Interviewer: The starting design is a nanobody against a DUF4102 domain-containing protein from Paracoccus.

Target sequence: MRNRERLTEKLVRAAERRVKAWQIFDTEVLGLSICIYPSGGRSFMFDYRAAGRQRRLTIGRWPEWNVTAARERAKALRRVIDSGLDPLSEREEIREAPRFPDLVDR

Starting nanobody: QVKLEESGGGLVQAGGSLRLSCAASGSTGRLFNMGWFRQAPGKEREFVADILAILGIAYYADSVKGRFTIYRDNYKNTVYLQMNSLKPEDTAVYYCNAGKGIGIPPYWGQGTQVTVSS

Structure prediction before any mutation:
């Protein structure tokens, strides 16, 4: 059973770290969550599906990214996905392949 | 490895306009996003605007929607923030921000001061 709450600055600030990383999923923006690490660090995550794959993208660290900003970025990422693109496929190509400058226009 | 250089800040009267620029240099590869945060004295740094590399999708903090426009020069690794109808509460140091993707901390510029007088 997932932890689901309407994310607020107060909730994110007050959430207690645990022995293992844990998450609170936002009820306003589907796929958005805050992950609370054992170190006490907190990061917003965005879960989505693209081309039949379940994917996760890190939005940013709290408090530099607050709840309102994270929601705006999640909505912007949703528009990319709804246009038929997978943001992580572009990043995976850069990460995994040897650099082929003459092939950059794919 | 990526260096961000802001310019265009200054002093302006309320109701006026400024355009900020941020140029990325160094190992810029494919940047995932470029954007702006701001910090007023005694306040936390807050999100202002960002533009995603994919499809050039821009998004904004509610406090600046309709007044600020972010846009990118695809050939120069440069992002601009056009700030119209400036208010005294827009007074802050504006920081450029850029990311390469998951697991990589974002890059930050040194900041440029914007001061809006009444």
């Amino acid at each position: 059973m997932r932890n689901r709450e309407r994310l607020t600055e107060k909730l994110v600030r007050a959430a207690e770290r645990r022995v293992k990383a844990w998450q609170i999923f936002d009820t306003e923006v589907l796929g958005l969550s805050i992950c609370i690490y054992p170190s006490g660090g907190r990061s917003f995550m965005f879960d989505y599906r693209a081309a039949g794959r379940q994917r996760r993208l890190t939005i940013g660290r709290w408090p530099e990214w607050n709840v309102t900003a994270a929601r705006e970025r999640a909505k912007a990422l949703r528009r990319v996905i709804d246009s038929g693109l997978d943001p992580l496929s572009e990043r995976e190509e850069i990460r995994e392949a040897p650099r082929f400058p003459d092939l950059v226009d794919r | 490895q990526v260096k961000l250089e802001e310019s265009g800040g200054g002093l302006v009267q309320a109701g006026g306009s400024l355009r900020l620029s941020c140029a990325a240099s160094g190992s810029t590869g494919r940047l995932f996003n470029m954007g702006w945060f701001r910090q007023a004295p005694g306040k936390e740094r807050e999100f202002v605007a960002d533009i995603l590399a994919i499809l050039g999708i821009a998004y904004y903090a509610d406090s600046v929607k309709g007044r600020f426009t972010i846009y990118r020069d695809n050939y120069k690794n440069t992002v601009y923030l056009q700030m119209n109808s400036l208010k005294p509460e827009d007074t802050a140091v504006y920081y450029c921000n850029a990311g390469k993707g998951i697991g990589i901390p974002p890059y930050w510029g040194q900041g440029t001061q914007v001061t809006v007088s009444s």

How does it sit?

Designer: Every structure and outcome here is computed, and none is measured. Numbering runs sequentially along each chain, without an antibody scheme.

The binder's framework residues Phe37 and Phe47 rest on target Trp65. Its CDR2 loop lies along the target helix carrying Glu72, Arg73, Ala76 and Val80. CDR1 reaches target Pro87, Glu90 and Ile94, while CDR3 meets target Leu57, Thr58 and Leu88.

Interviewer: Binder Tyr59, in CDR2, touches target Trp65, Glu72, Arg73 and Ala76. Does Tyr59→Glu show enhanced predicted affinity over the start?

Designer: No, greatly diminished. The variant has no reliable pose. It probably suffers from losing the ring and bringing a negative charge near target Glu72.

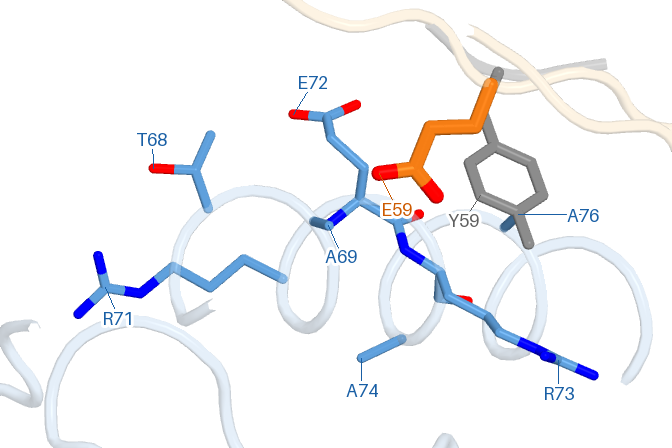
Tyr59→Glu laid onto the earlier pose near target Glu72, Arg73 and Ala76, with the old side chain gray, the new one orange and target residues blue. Here and below, any dashes link polar atoms that lie close in one sampled model; the text follows the consensus of the predictions, so the two can differ.

Interviewer: Binder Ile102, in CDR3, contacts target Leu57, Thr58 and Leu88. Is Ile102→Leu worth synthesizing for tighter binding?

Designer: No, it is predicted to bind far worse. Its placement is uncertain, so contacts cannot explain why such a conservative replacement costs so much.

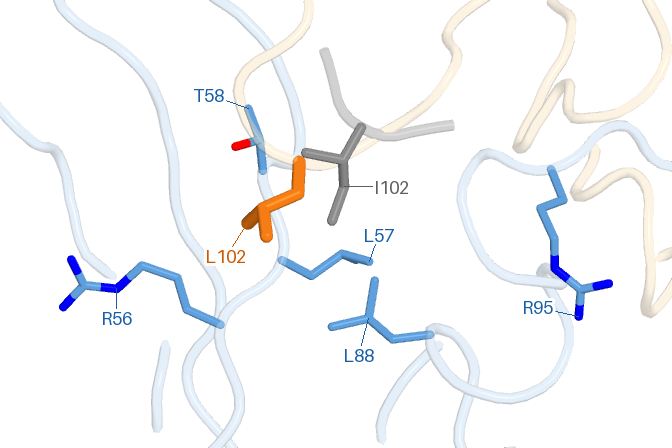
Ile102→Leu beside target Leu57, Thr58 and Leu88.

Interviewer: How would you classify Tyr59→Arg, which replaces the binder's ring against target Trp65 and the helix?

Designer: Predicted binding is sharply decreased, with no dependable pose. Arginine could in principle pair with target Glu72, but it probably cannot reproduce tyrosine's packing.

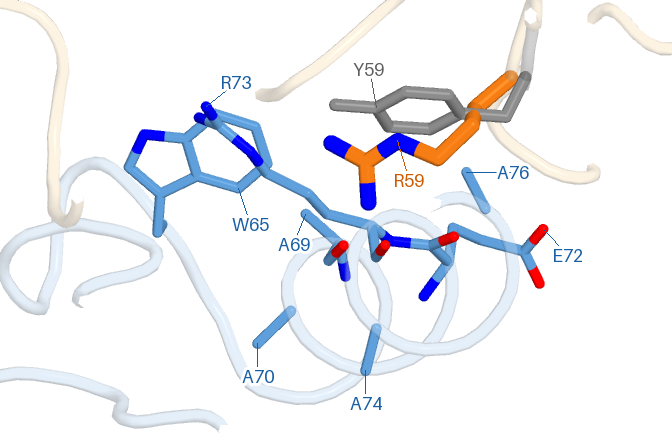
Tyr59→Arg laid onto the earlier pose near target Trp65, Glu72 and Arg73.

Interviewer: Binder Arg30 forms a salt bridge with target Glu90 and touches Ile94, while binder Ile54 meets target Val80, Pro87 and Glu90. True or false: with Arg30→Thr and Ile54→Trp, the nanobody binds less well.

Designer: True, it is expected to bind far less well. No convincing arrangement emerges. The shorter, neutral threonine, the bulky tryptophan or both could be responsible.

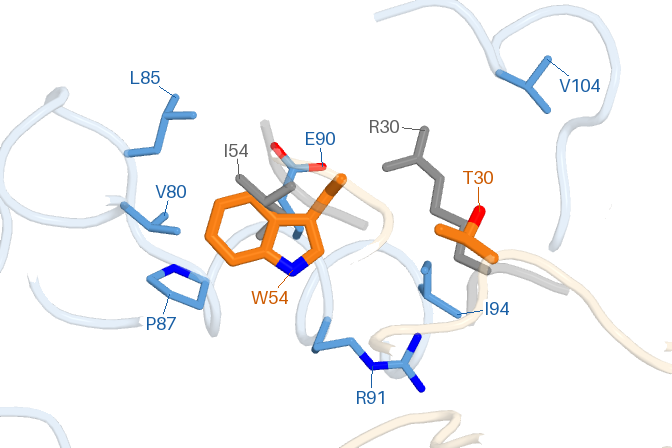
Arg30→Thr and Ile54→Trp laid onto the earlier pose near target Val80, Pro87, Glu90 and Ile94.

Interviewer: Arg30→Leu replaces that same partner of target Glu90, and Asn33→Leu changes a CDR1 residue that grazes target Arg73. Does the pair improve binding?

Designer: No, predicted binding declines steeply, and the pose is unresolved. Making two polar CDR1 positions hydrophobic may disturb the loop, though their effects cannot be separated.

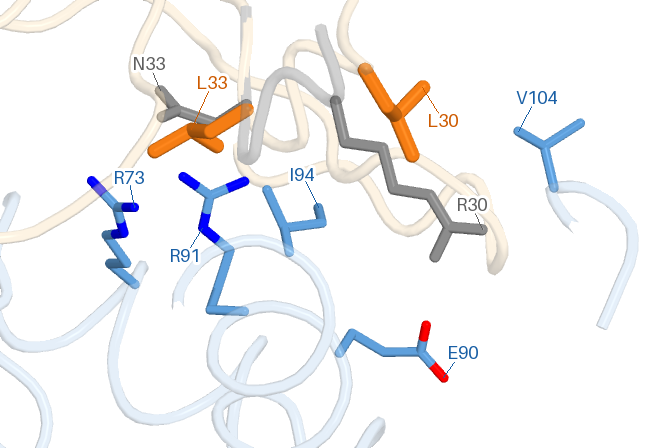
Arg30→Leu and Asn33→Leu laid onto the earlier pose near target Arg73, Glu90 and Ile94.

Interviewer: With Arg30→Met alone, opposite target Glu90 and Ile94, does the nanobody bind less or more avidly?

Designer: Much less avidly in the prediction, with no trustworthy pose. Methionine is long but uncharged, so arginine's polar end may help the starting design settle.

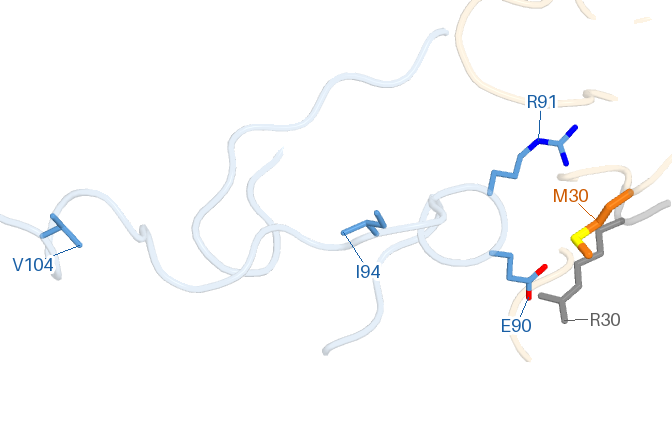
Arg30→Met beside target Glu90, Arg91 and Ile94.

Interviewer: Arg30→Thr with Tyr59→Phe alters the binder's contacts with both target Glu90 and the helix. Is affinity enhanced?

Designer: No, computed affinity is greatly diminished, and the binder cannot be placed reliably. Phenylalanine lacks only tyrosine's hydroxyl, but with the arginine also gone, I cannot blame that group.

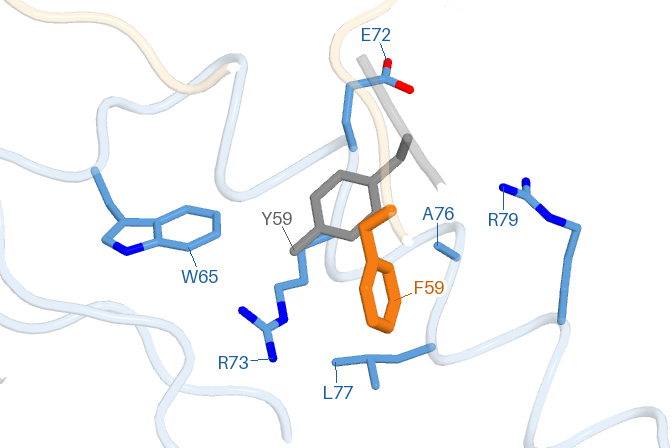
Tyr59→Phe beside target Trp65, Glu72, Arg73 and Ala76.

Interviewer: So the start remains the working design. Its Ile104, in CDR3, has no consistent target contact. Is Ile104→Pro worth making?

Designer: Yes, likely worth it. Predicted binding improves, and this becomes the working design. The proline rests on target Thr58, the pose shifts, and binder Asp50 gains a salt bridge with target Arg73. Binder Arg30 leaves target Glu90 and Ile94, so those contacts are dispensable in this pose, and binder Ile54 leaves target Pro87. Proline restricts the backbone and may hold CDR3 in a useful shape.

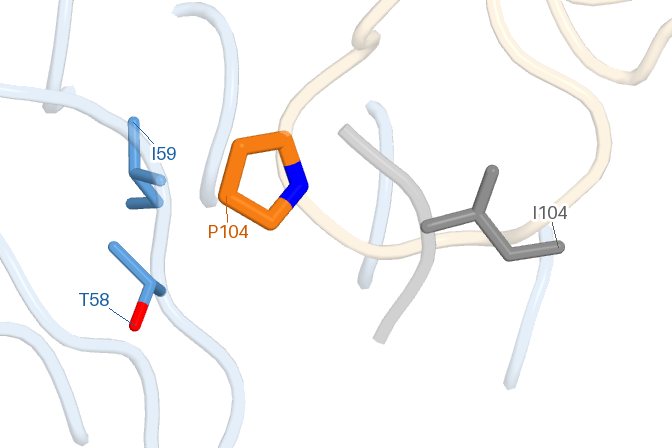
Ile104→Pro near target Thr58 and Ile59, with the old binder laid onto the new pose.

Interviewer: Binder Ile102 now touches just target Leu57. Is binding increased, decreased or unchanged by Ile102→Pro?

Designer: Increased, by prediction, and the replacement is carried forward. Proline keeps target Leu57, adds Pro87 and Leu88, and makes a backbone hydrogen bond to target Arg73. Its compact ring probably suits this hydrophobic patch while orienting the backbone.

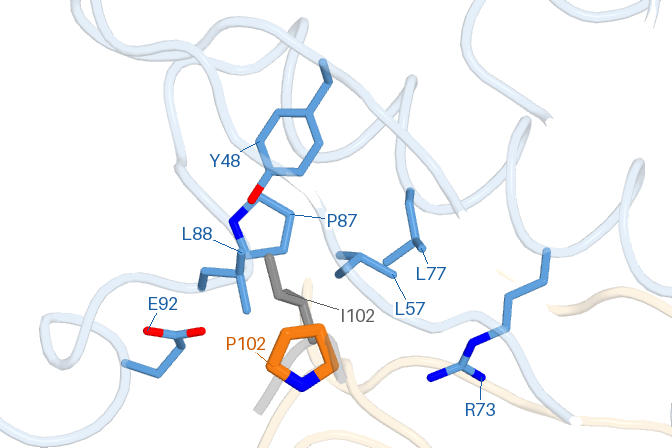
Ile102→Pro among target Leu57, Arg73, Pro87 and Leu88.

Interviewer: Binder Ile57 lies on target Ala76 and Arg79, and binder Pro104 on target Thr58. True or false: Ile57→Tyr with Pro104→Met binds less well than the working design.

Designer: True, modelled binding is far weaker. Tyrosine meets target Arg79 and Val80, while methionine finds no stable partner. The pose moves and, despite some new packing, binder Asp50 and Pro102 lose their polar links to target Arg73. Those losses may matter, but either replacement could cause them.

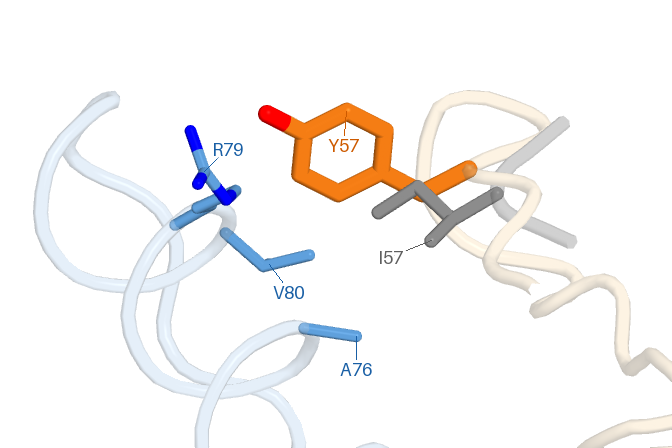
Ile57→Tyr beside target Ala76, Arg79 and Val80.

Interviewer: Binder Gly103 only brushes target Thr58 and Arg73. Does Gly103→Phe improve on the working design?

Designer: No, predicted binding declines. The ring reaches target Leu88, but binder Phe32 loses target Leu77. Binder Asp62 also gives up a hydrogen bond to target Thr68 and approaches the like-charged target Glu72. The added bulk seems to cost more than it earns.

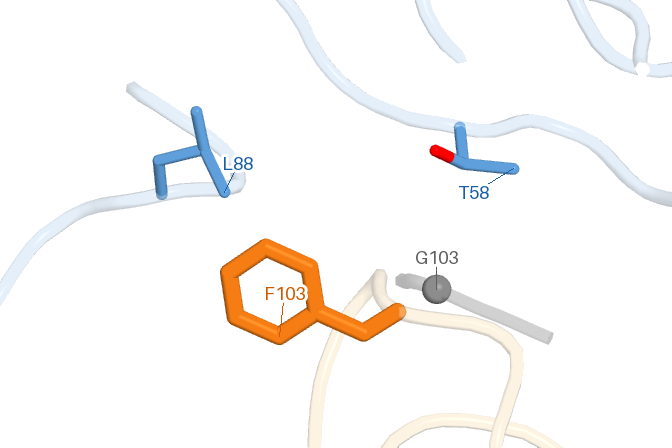
Gly103→Phe beside target Thr58 and Leu88.

Interviewer: Binder Tyr59 now hydrogen-bonds to target Arg73, besides its original packing. Does Tyr59→Gln bind less or more avidly?

Designer: Far less avidly, as modelled. Glutamine hydrogen-bonds to target Arg73 and the backbone of Ala69, but loses Trp65 and Ala76. The pose shifts, also separating binder Leu52 from target Ala76 and binder Phe32 from target Leu77. Hydrogen bonds apparently cannot substitute for the ring's broad surface.

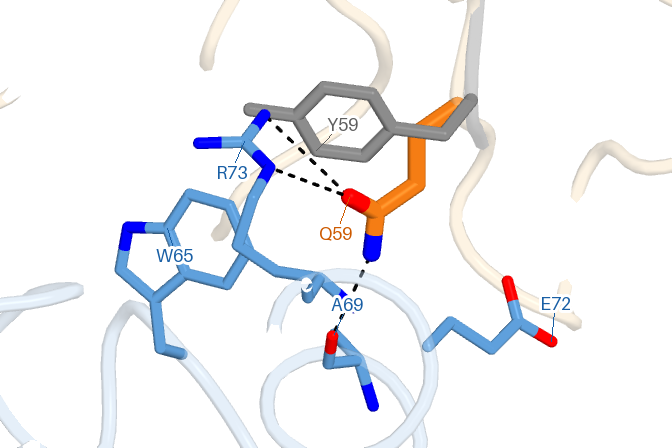
Tyr59→Gln near target Trp65, Ala69, Glu72 and Arg73, with the old binder laid onto the new pose.

Interviewer: Does Tyr59→Glu, replacing that same ring against the helix, enhance affinity now that both prolines are present?

Designer: No, predicted affinity is greatly diminished. Glutamate forms a salt bridge with target Arg73 and a hydrogen bond to its backbone, but the packing against target Trp65 and Glu72 disappears. Even a complementary charge seems a poor exchange for tyrosine.

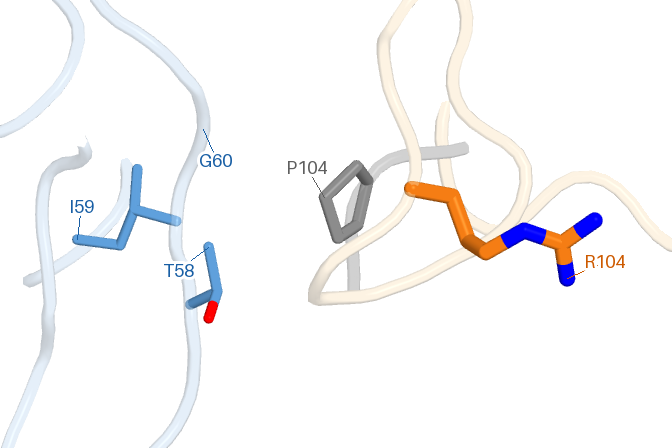
Interviewer: Binder Asn33 makes only glancing contact with target Arg73. Is Asn33→Ile worth synthesizing?

Designer: Before that, I need to correct the order: Pro104→Arg, which replaces the binder's contact with target Thr58, precedes the glutamate variant, and both are compared with the same working design. It too is predicted to bind far worse. Arginine finds no lasting partner, and binder Phe47 loses its backbone hydrogen bond with target Glu64. Releasing proline's restraint may unsettle the wider interface. Neither it nor Tyr59→Glu is carried forward.

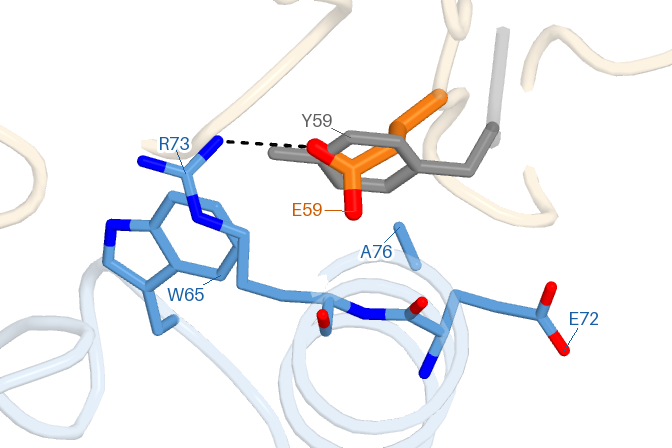
Tyr59→Glu beside target Trp65, Glu72, Arg73 and Ala76.

Interviewer: Then how would you classify Asn33→Ile?

Designer: Computed binding is sharply decreased, with no credible pose. The asparagine's faint contact does not explain that. A branched, hydrophobic side chain may fit poorly within CDR1 or beside the charged target Arg73.

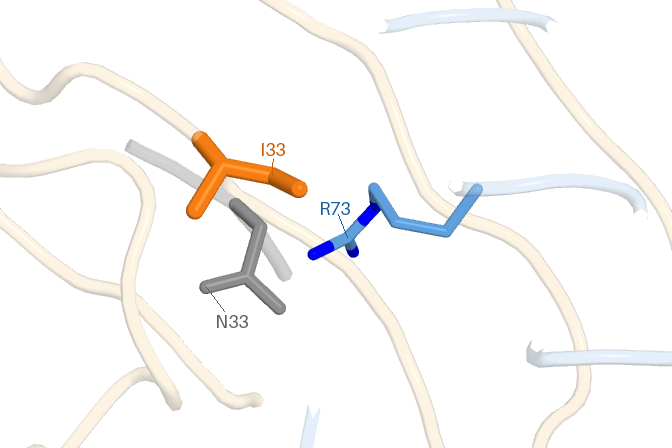
Asn33→Ile beside target Arg73.

Interviewer: Asn33→His changes that same light contact. It comes with Pro102→Met, where the binder's proline touches target Leu57, Pro87 and Leu88 and hydrogen-bonds to Arg73. True or false: this variant binds less well.

Designer: False, it is predicted to bind better and becomes the working design. Histidine still only skims target Arg73. Methionine lies against target Leu57, Arg73, Leu77 and Pro87, with a backbone-to-backbone hydrogen bond to Pro87. As the pose shifts, binder Phe32 and Leu55 gain target Val80 and binder Leu52 gains target Leu77, though binder Pro104 leaves target Thr58. Fuller hydrophobic packing is a plausible reason, but neither replacement can take the credit alone.

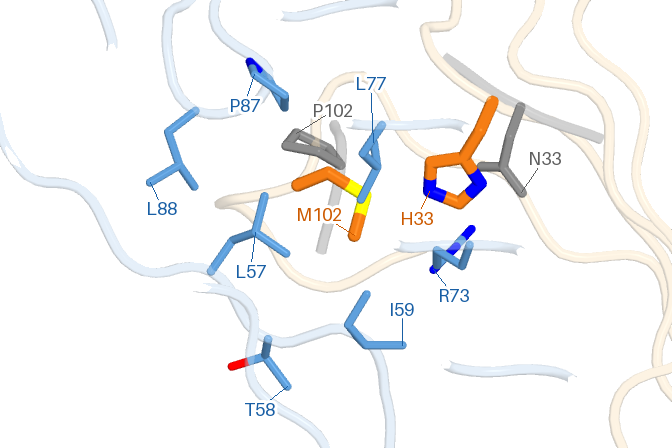
Asn33→His and Pro102→Met near target Leu57, Arg73, Leu77 and Pro87.

Interviewer: Binder Phe32 now covers target Leu77, Val80 and Pro87. Does Phe32→Leu improve binding?

Designer: No, predicted binding falls steeply. Leucine retains only target Pro87. The pose changes, with binder Tyr59 losing target Trp65 and binder Met102 losing target Leu57. The smaller side chain probably cannot span the patch.

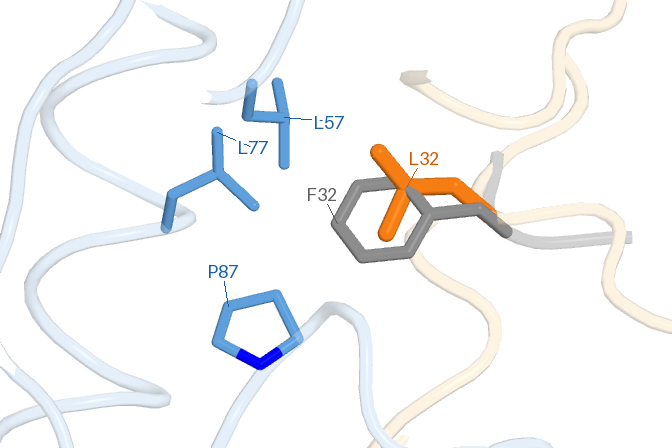
Phe32→Leu near target Leu57, Leu77 and Pro87, with the old binder laid onto the new pose.

Interviewer: Binder Asp50 has the salt bridge to target Arg73. Does Asp50→Gln bind less or more avidly?

Designer: Less avidly, by prediction. Glutamine keeps a hydrogen bond to that arginine, but the charge pairing is gone. In the shifted pose, binder Met102 loses its backbone bond with target Pro87, although it gains one to Arg73. A negative charge seems to suit this position better than a neutral amide.

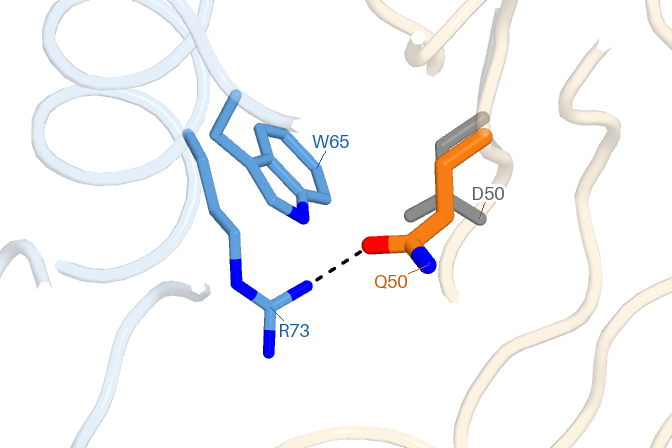
Asp50→Gln beside target Trp65 and Arg73.

Interviewer: Which design comes out best overall?

Designer: The one carrying Asn33→His, Ile102→Met and Ile104→Pro. It is predicted to bind far better than the start, with a confidently modelled interface.

Its sequence: QVKLEESGGGLVQAGGSLRLSCAASGSTGRLFHMGWFRQAPGKEREFVADILAILGIAYYADSVKGRFTIYRDNYKNTVYLQMNSLKPEDTAVYYCNAGKGMGPPPYWGQGTQVTVSS

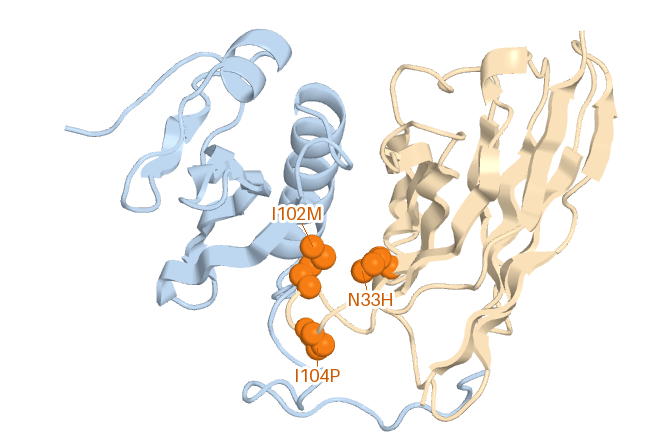
The whole final complex, with the target pale blue, the binder pale orange and side chains that differ from the start as orange spheres.

Interviewer: What does this target want from a binder?

Designer: The predictions favor broad hydrophobic packing around a well-partnered target Arg73. On the binder, that means an acidic Asp50 for the salt bridge and an aromatic Tyr59, which hydrogen-bonds to the arginine while covering target Trp65 and the helix. Binder Phe32 supplies a ring across target Leu77, Val80 and Pro87. The framework's Phe37 and Phe47 cover target Trp65, although no variant probes them.

In CDR3, they favor proline at 104, glycine over phenylalanine at 103, and a nonpolar residue at 102 that reaches target Leu57 and Pro87 and allows a backbone hydrogen bond. Proline serves there, and methionine together with binder His33 does better, whereas leucine fares badly in the starting design.

They argue against exchanging binder Tyr59 for a charged or amide side chain, shrinking Phe32, neutralizing Asp50 or putting isoleucine at 33. Replacing binder Arg30 is unfavorable in the starting design, even though its salt bridge is absent from the final one. Above all, they favor new contacts that leave the packing along the target helix intact.